The patch of target surface in this lesson poses a mixed chemical problem. Leu157, Leu158, Trp170, Tyr178 and Leu225 offer greasy or aromatic surface, while Glu161, Asp174, Glu226 and Asp230 add negative charge around it. Loops such as the one through Asn169 also expose backbone that can hydrogen-bond. A binder has to satisfy all three features at once.

The target is an HTH araC/xylS-type domain-containing protein from Gammaproteobacteria. The structures, contacts and binding effects described here are all computed, and none has been measured.

Target sequence: MGKNFQHGFLDYPVYAFSENYPHGHVEDWHHHDRIQMIHTLSGVIRIQTDEGIWITPPGRGVWIPANKPHALLSSGGVKARGVFISPCARENLVNECRVIAIPALLRELMSSAMEIQTAIQPNSRNQRLLEMILDEIELLPTLAFNLPEPQSQKLKLLCQEVKANLSINWNLEDTADYLHMSSKTLARHFQKETGLHFSHWVRQAKLMQAMIDLAMNKPILNVALELGYDSPSAFSAMFKRETGMTPSGYACQFPTTQ

The binder is a 93-residue minibinder, and its second helix supplies most of the contacts.

Starting binder sequence: RRESRSALAAVIAAREALEEAFEAARRDSDDDDDAELGLMRYILRRHARRVERFSDRAEDSDDDDDRRYFLRPVRKLIKSARRFLRFLRELRQ

Predicted structure:
């Protein structure tokens, strides 16, 4: 699945990278033999894997395990930053996709590591800088703005249709009826394969799409209507309840250049 | 506005034909197609229900913003119906 994509600029277990993408940039399905942690200084990146969809709002990054196939879509002009990490750099590095916090210290360490251009000398400042990045990563809490995907074809189809039709009300009982399944069977299989109740999964899908659309500075009225809210005030109430921020407060964190 | 009400009336008038087309397609479908048809039917009906709710709201208001709210559900309904008709054509190939 996807192309093998090699990164090996610096001969050390961890190295920093920087990329700038235009709005709408797509990296098709690919993989590489290092763990990738990617975050944005501006814009939003959507990472798709076979297990779900991951989003990088401000202050957060996505952790992608070694050899995990993934695809990338940029929303807004994106300044992407991060590190590639050997799976053997530390014991017990996470082997699953995660959304993680990027505290200010870790961000500045990664920025400083971008300036390294020479081989890493033992007991050097550059070695300590790179080792500190690994130390800070091990202390990170996991933050969950993720959308797990089911593995069975019928549930994959259901999730695809939900994501393509966020403007309608999806409820478990009616959905099961139209799939000719009992509500109990659908609920059990959905939770087993995604770890979430169906209504929670739908709400997370709407929230993630809202964050993407707001990061692109789409009008709040349009966002609300496309997500099935009958008014901007109903949408704003949901968004503030789920994120702690108003939609306009969230959108202001992103540049309006286009 | 008049265009949207005309399109809505056409979809309502075709409701029985749409339901018959869903049942006929289901008789000829395998399990994977049956699930997709079921979801399309659900999606179409939920858009229609949203249009009815916004139609009631538009009748209670002379505000242009309320009428603009009505047009979005109607566009979604029409798009849903067009998707179904395209699916039927592809299924027969």

Each mutant below is compared with the current lead, the best design up to that point.

### Ile43Val and Asp66Tyr

Binder Ile43, on helix 2, packs against target Glu161, Asn165, Ile168 and Trp170. Asp66, on helix 3, has no steady contact. The mutant trims the first side chain and swaps the second's charge for an aromatic ring.

Predicted binding is stronger, so both changes carry forward. Val43 keeps Asn165, Ile168 and Trp170 but loses Glu161, while Tyr66 still has no steady contact. A smaller greasy side chain probably suits this pocket, though the two changes were not tested apart.

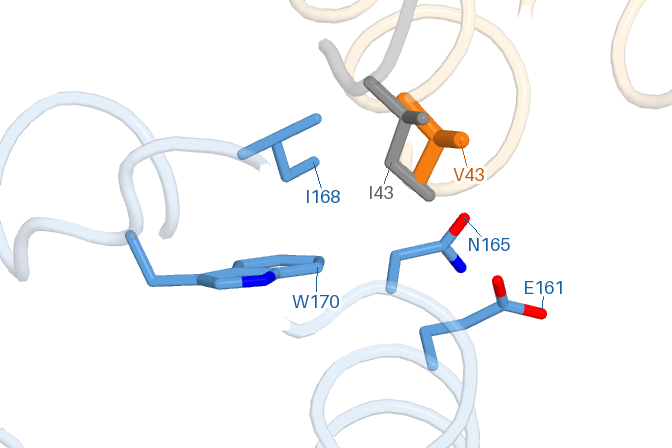
Ile43Val beside target residues Glu161, Asn165, Ile168 and Trp170, with the old side chain gray, the new one orange and the target blue. Dashes in these pictures mark polar contacts in a single prediction; only those that persist from model to model count as bonds in the text.

### Tyr42His and Val43Asn

Tyr42 packs on target Trp170, Asp174 and Tyr178 and hydrogen-bonds to the backbone of Asn169. Its neighbor Val43 sits against Asn165, Ile168 and Trp170. Both become more polar here.

The mutant ranks far worse, and the current lead stays. The model gives no reliable placement for the new side chains, so their contacts can't be read. One likely factor is that polar Asn43 is a poor match for Ile168 and Trp170.

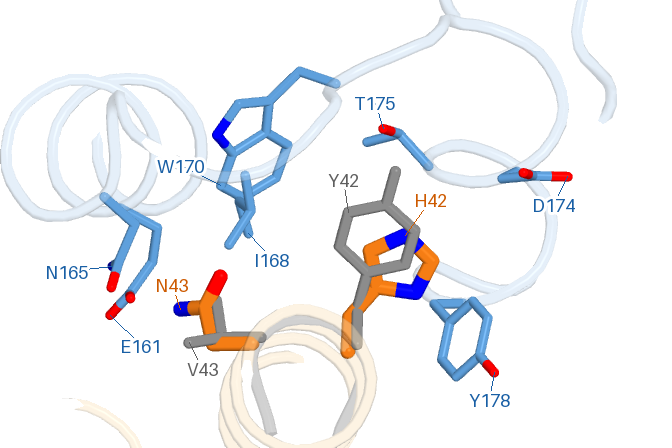
Tyr42His and Val43Asn, laid onto the earlier design's pose, near target residues Trp170, Asp174 and Tyr178.

### Arg41Met, Tyr42Phe and Arg53Ala

Arg41 packs on target Tyr178, and Arg53 forms a salt bridge with Asp230. Tyr42 is changed again, this time losing only its hydroxyl.

This is expected to be a weaker binder, and it is set aside. Phe42 keeps the packing on Trp170, Asp174 and Tyr178 but not the hydrogen bond to Asn169's backbone. Met41 and Ala53 make no steady contact. Losing the charge pair with Asp230 may contribute, but the three effects can't be separated.

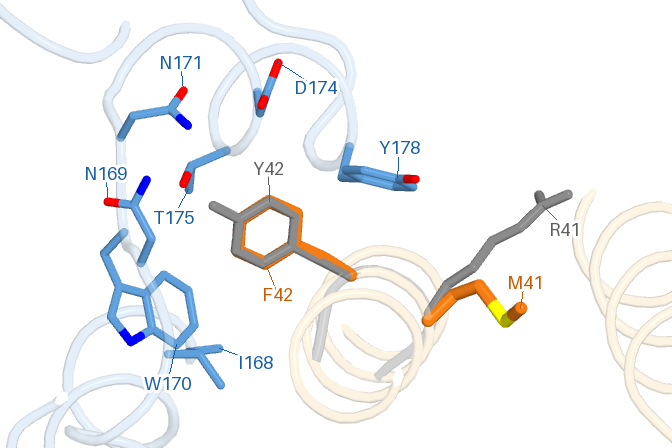
Tyr42Phe and Arg41Met near target residues Asn169, Trp170, Asp174 and Tyr178.

### Gly38Arg, Arg46Asp and Arg53Tyr

Gly38 only grazes target Tyr178. Arg46 packs on Ile168 and pairs with Asp174, while Arg53 pairs with Asp230.

Predicted binding is much weaker, and the lead is unchanged. No new contacts can be assigned with confidence. Reversing the charge at position 46 probably hurts, since Asp46 would face the like-charged Asp174.

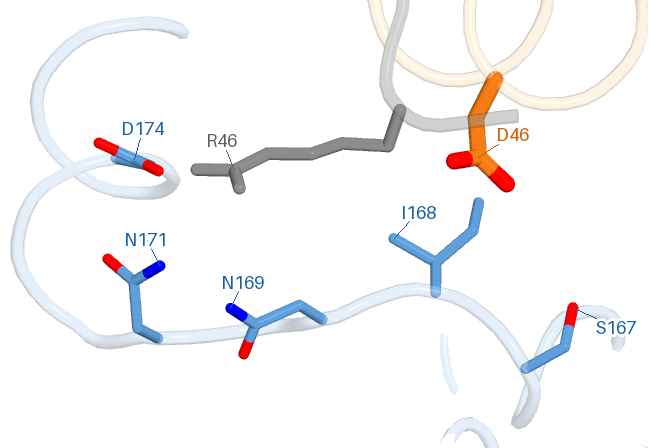
Arg46Asp near target residues Ile168 and Asp174.

### Arg45Asn, Arg57Glu and Asp65Asn

Arg45 packs on and hydrogen-bonds to target Tyr178. Arg57 has only a marginal contact with Asp230, and Asp65 has none that is steady.

The mutant ranks level with the current lead, so nothing is carried forward. Asn45 keeps the hydrogen bond to Tyr178, which may explain why shortening this side chain costs little. Glu57 and Asn65 make no steady contact.

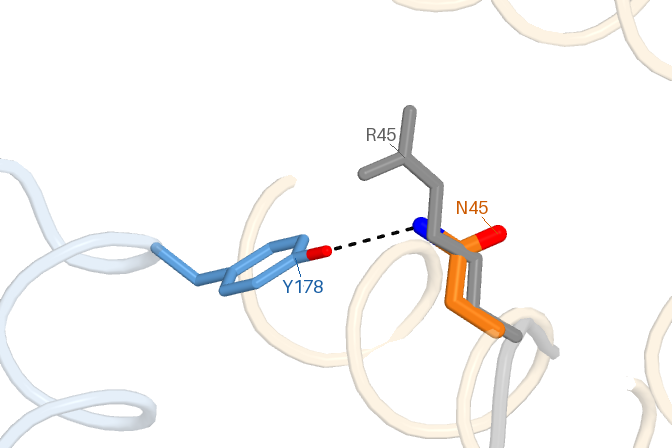
Arg45Asn beside target residue Tyr178.

### Arg41Phe, Arg57Leu and Asp65Arg

Three positions return with different chemistry. Arg41 still packs on target Tyr178, Arg57 still has its marginal contact with Asp230, and Asp65 still has no steady partner.

This mutant ranks better and becomes the current lead. Phe41 packs on Tyr178, and Arg65 now reaches Leu221, while Leu57 has no steady contact. Aromatic packing against Tyr178 is a plausible source of the gain, but no variant isolates it.

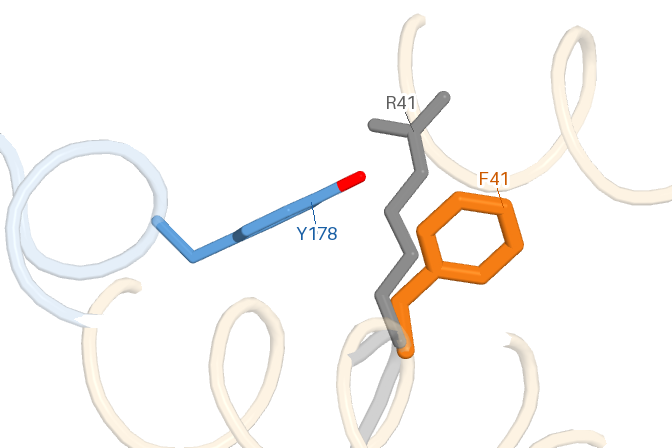
Arg41Phe against target residue Tyr178.

### Arg45Leu, Tyr69Gly and Arg83Asn

In the new lead, Arg45 hydrogen-bonds to target Tyr178. On helix 3, Tyr69 packs on Leu225 and Glu226 and hydrogen-bonds to Glu226, and Arg83 forms a salt bridge with Glu161.

The combination is predicted to weaken binding, and the lead stands. Leu45 hardly meets Tyr178, and Gly69 and Asn83 have no steady contact. Glycine has no side chain to replace what tyrosine did, which probably accounts for part of the loss.

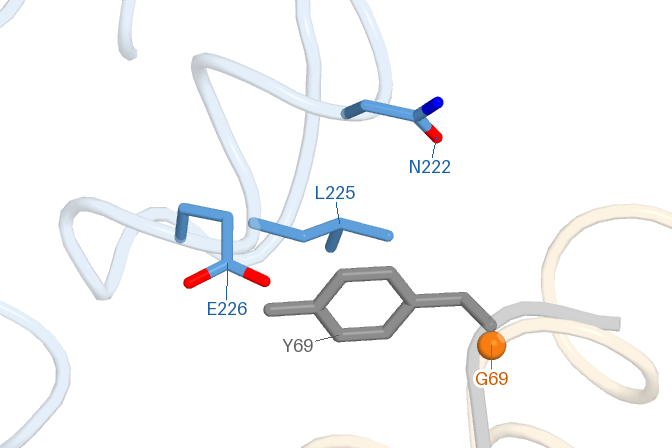
Tyr69Gly near target residues Leu225 and Glu226.

### Gly38Trp and Arg83His

Gly38, still only grazing target Tyr178, receives the largest side chain available. Arg83, which pairs with Glu161, becomes histidine.

The mutant ranks far lower and is dropped. Trp38 does pack on Tyr178, but Phe41 loses its packing there and Arg26 loses contacts with Tyr178 and His180. His83 makes no steady contact. The bulky tryptophan may be crowding out its neighbors.

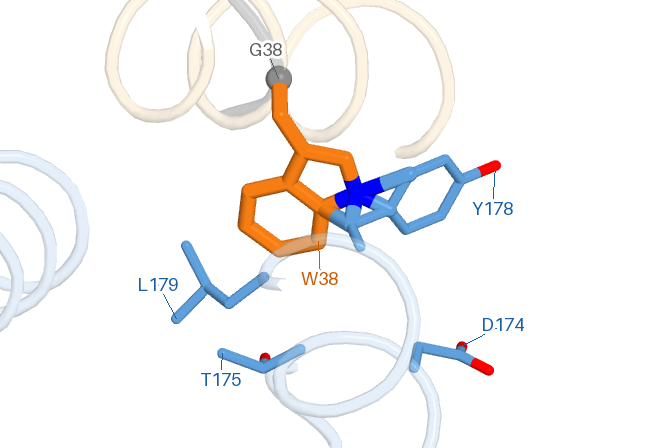
Gly38Trp near target residue Tyr178.

### Asp34Glu and Leu39Val

Asp34 hydrogen-bonds to target His180. Leu39 packs across Leu157, Leu158, Glu161 and Leu179. One change lengthens an acid, and the other shortens a greasy side chain.

Predicted binding is weaker, leaving the lead in place. Glu34 keeps the hydrogen bond and adds packing on His180, but Val39 retains only Glu161 and Leu179. The smaller valine probably covers too little of the leucine surface.

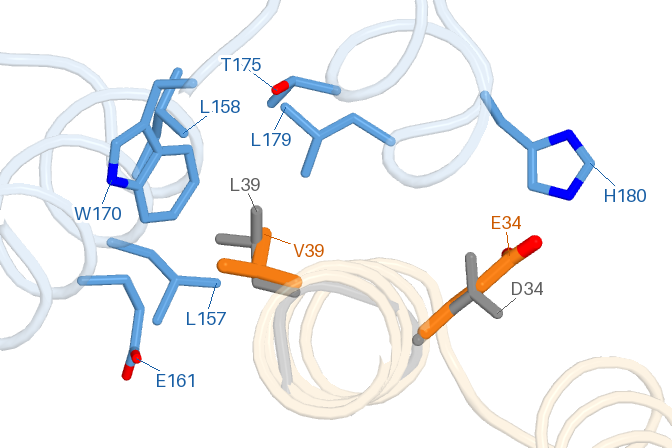
Leu39Val and Asp34Glu near target residues Leu157, Leu158, Glu161 and His180.

### Tyr42Phe and Ser55Leu

Tyr42 now hydrogen-bonds to the backbone of target Asn169 and Asn171 as well as packing on Trp170, Asp174 and Tyr178. Ser55 has no steady contact.

This one ranks worse, so Tyr42 and Ser55 remain. Phe42 preserves the packing and adds Thr175, yet both backbone hydrogen bonds vanish. Leu55 still touches nothing steadily. The missing hydroxyl is the likelier cause, though Leu55 can't be excluded.

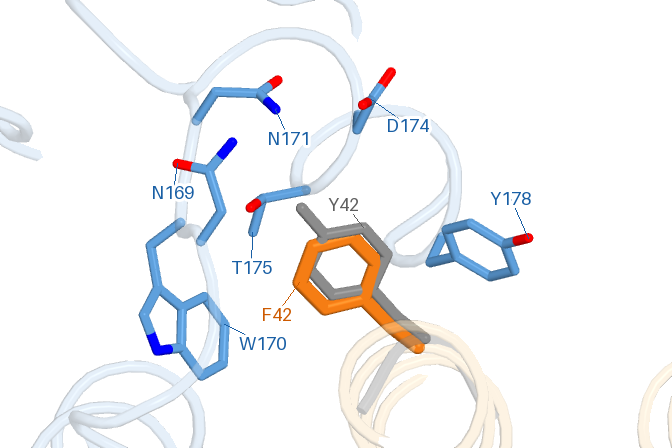
Tyr42Phe near target residues Asn169, Trp170, Asn171 and Tyr178.

### Arg26Gln, Arg72Asp and Lys76Asn

Arg26, on helix 1, packs on and hydrogen-bonds to target His180 and also hydrogen-bonds to the backbone of Tyr178. Arg72 and Lys76, on helix 3, both form salt bridges with Glu226.

The mutant is expected to be a weaker binder, and none of its changes is kept. Gln26 holds only the hydrogen bond to His180, Asn76 just grazes Ser167, and Asp72 sits near Glu226. That last pairing puts two negative charges together, a probable penalty.

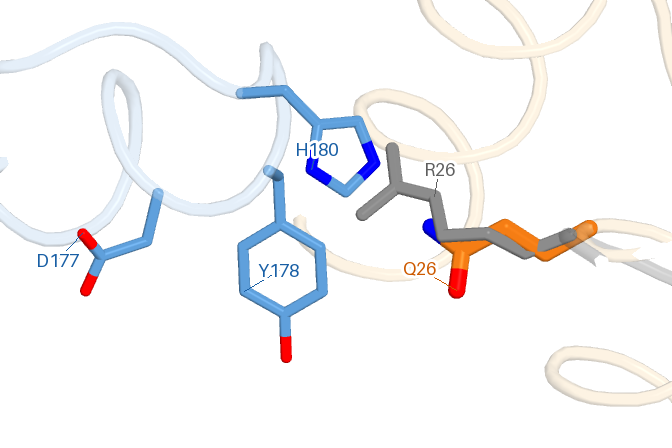
Arg26Gln near target residues Tyr178 and His180.

### Val43Phe and Phe54Asn

Val43 packs on target Asn165, Ile168 and Trp170, and Phe54 packs on Leu225.

Predicted binding drops sharply, and the lead holds. Phe43 keeps all of its predecessor's contacts and adds Glu161, so contact count alone doesn't explain the result. Asn54 loses Leu225, and Arg26 loses its hydrogen bonds. The larger ring may fit the pocket poorly, but the fault could also lie with polar Asn54.

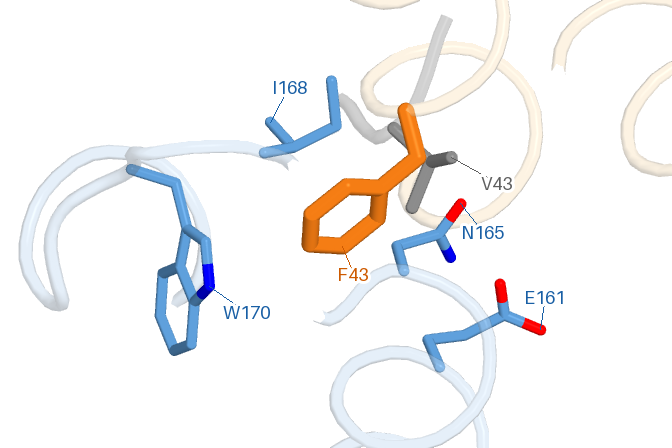
Val43Phe near target residues Glu161, Asn165, Ile168 and Trp170.

### Ala35Asp, Glu36Lys and Tyr42Gln

Ala35 packs on target Lys154, and Glu36 only brushes Leu157. Tyr42 has the packing and backbone hydrogen bonds already described.

The mutant ranks lower despite an apparent gain, and the lead is retained. Asp35 forms a salt bridge with Lys154, and Gln42 hydrogen-bonds to Thr175 while still touching Trp170, Asp174 and Tyr178. Lys36 has no steady contact. Glutamine has no aromatic ring to set against Trp170 and Tyr178, which may outweigh the new charge pair.

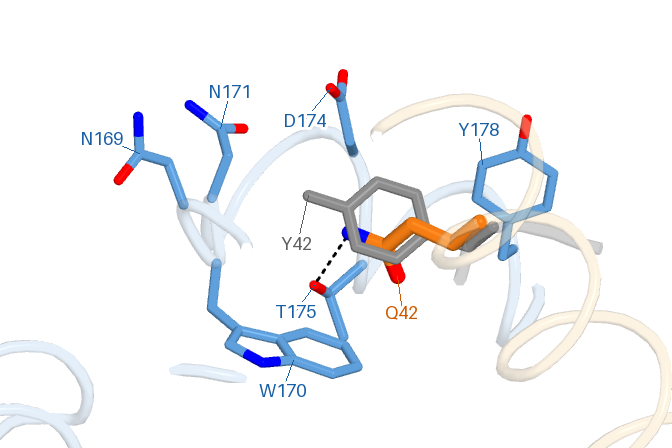
Tyr42Gln near target residues Trp170, Asp174, Thr175 and Tyr178.

### Met40Phe, Phe54Met and Leu77Phe

Met40 and Leu77 have no steady target contact, while Phe54 packs on target Leu225.

Predicted binding is stronger, and all three changes join the lead. Phe40 now packs on Glu161, Met54 stays on Leu225, and Phe77 still touches nothing steadily. Met54 is still greasy, which probably lets it serve Leu225 as phenylalanine did. The contacts don't show which change brings the gain.

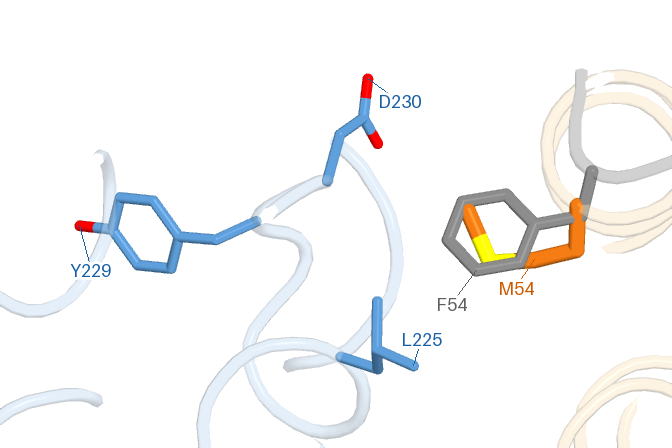
Phe54Met near target residues Leu225 and Asp230.

### The overall best

This last mutant is the best design overall, and it ranks far better than the starting binder.

Final binder sequence: RRESRSALAAVIAAREALEEAFEAARRDSDDDDDAELGLFFYVLRRHARRVERMSDLAEDSDDDRYRRYFLRPVRKFIKSARRFLRFLRELRQ

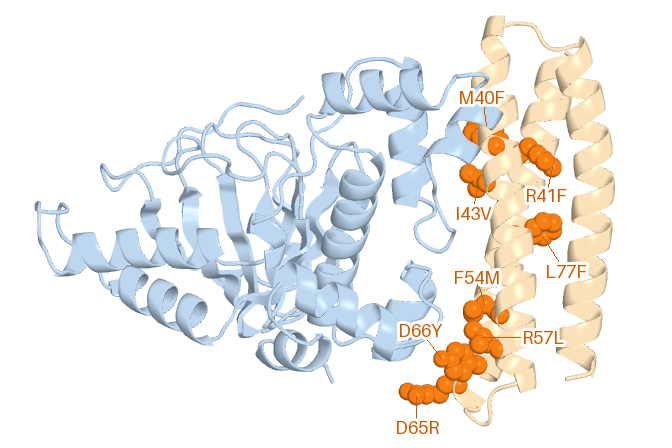
The whole final complex, with the target pale blue, the binder pale orange and the changed side chains as orange spheres.

### What this target wants from a binder

The predictions favor a greasy, aromatic center on helix 2. Position 42 looks best as tyrosine: histidine, phenylalanine and glutamine all rank worse there, though always alongside other changes. Position 43 favors a compact greasy residue, with valine in the lead and both asparagine and phenylalanine in much weaker mutants. Leucine at 39 covers the target's leucines, phenylalanine at 41 suits Tyr178, and position 54 accepts phenylalanine or methionine against Leu225.

Around that center, positive charge should face the target's acids: Arg53 toward Asp230, Arg72 and Lys76 toward Glu226, and Arg83 toward Glu161. Every mutant that removes one of these ranks worse, but never as a single change. Tyr69 is also worth keeping beside Glu226.

Three things are best avoided: acids facing Asp174 or Glu226, polar side chains in the greasy center, and bulk at Gly38, where both large replacements appear in mutants that rank far worse.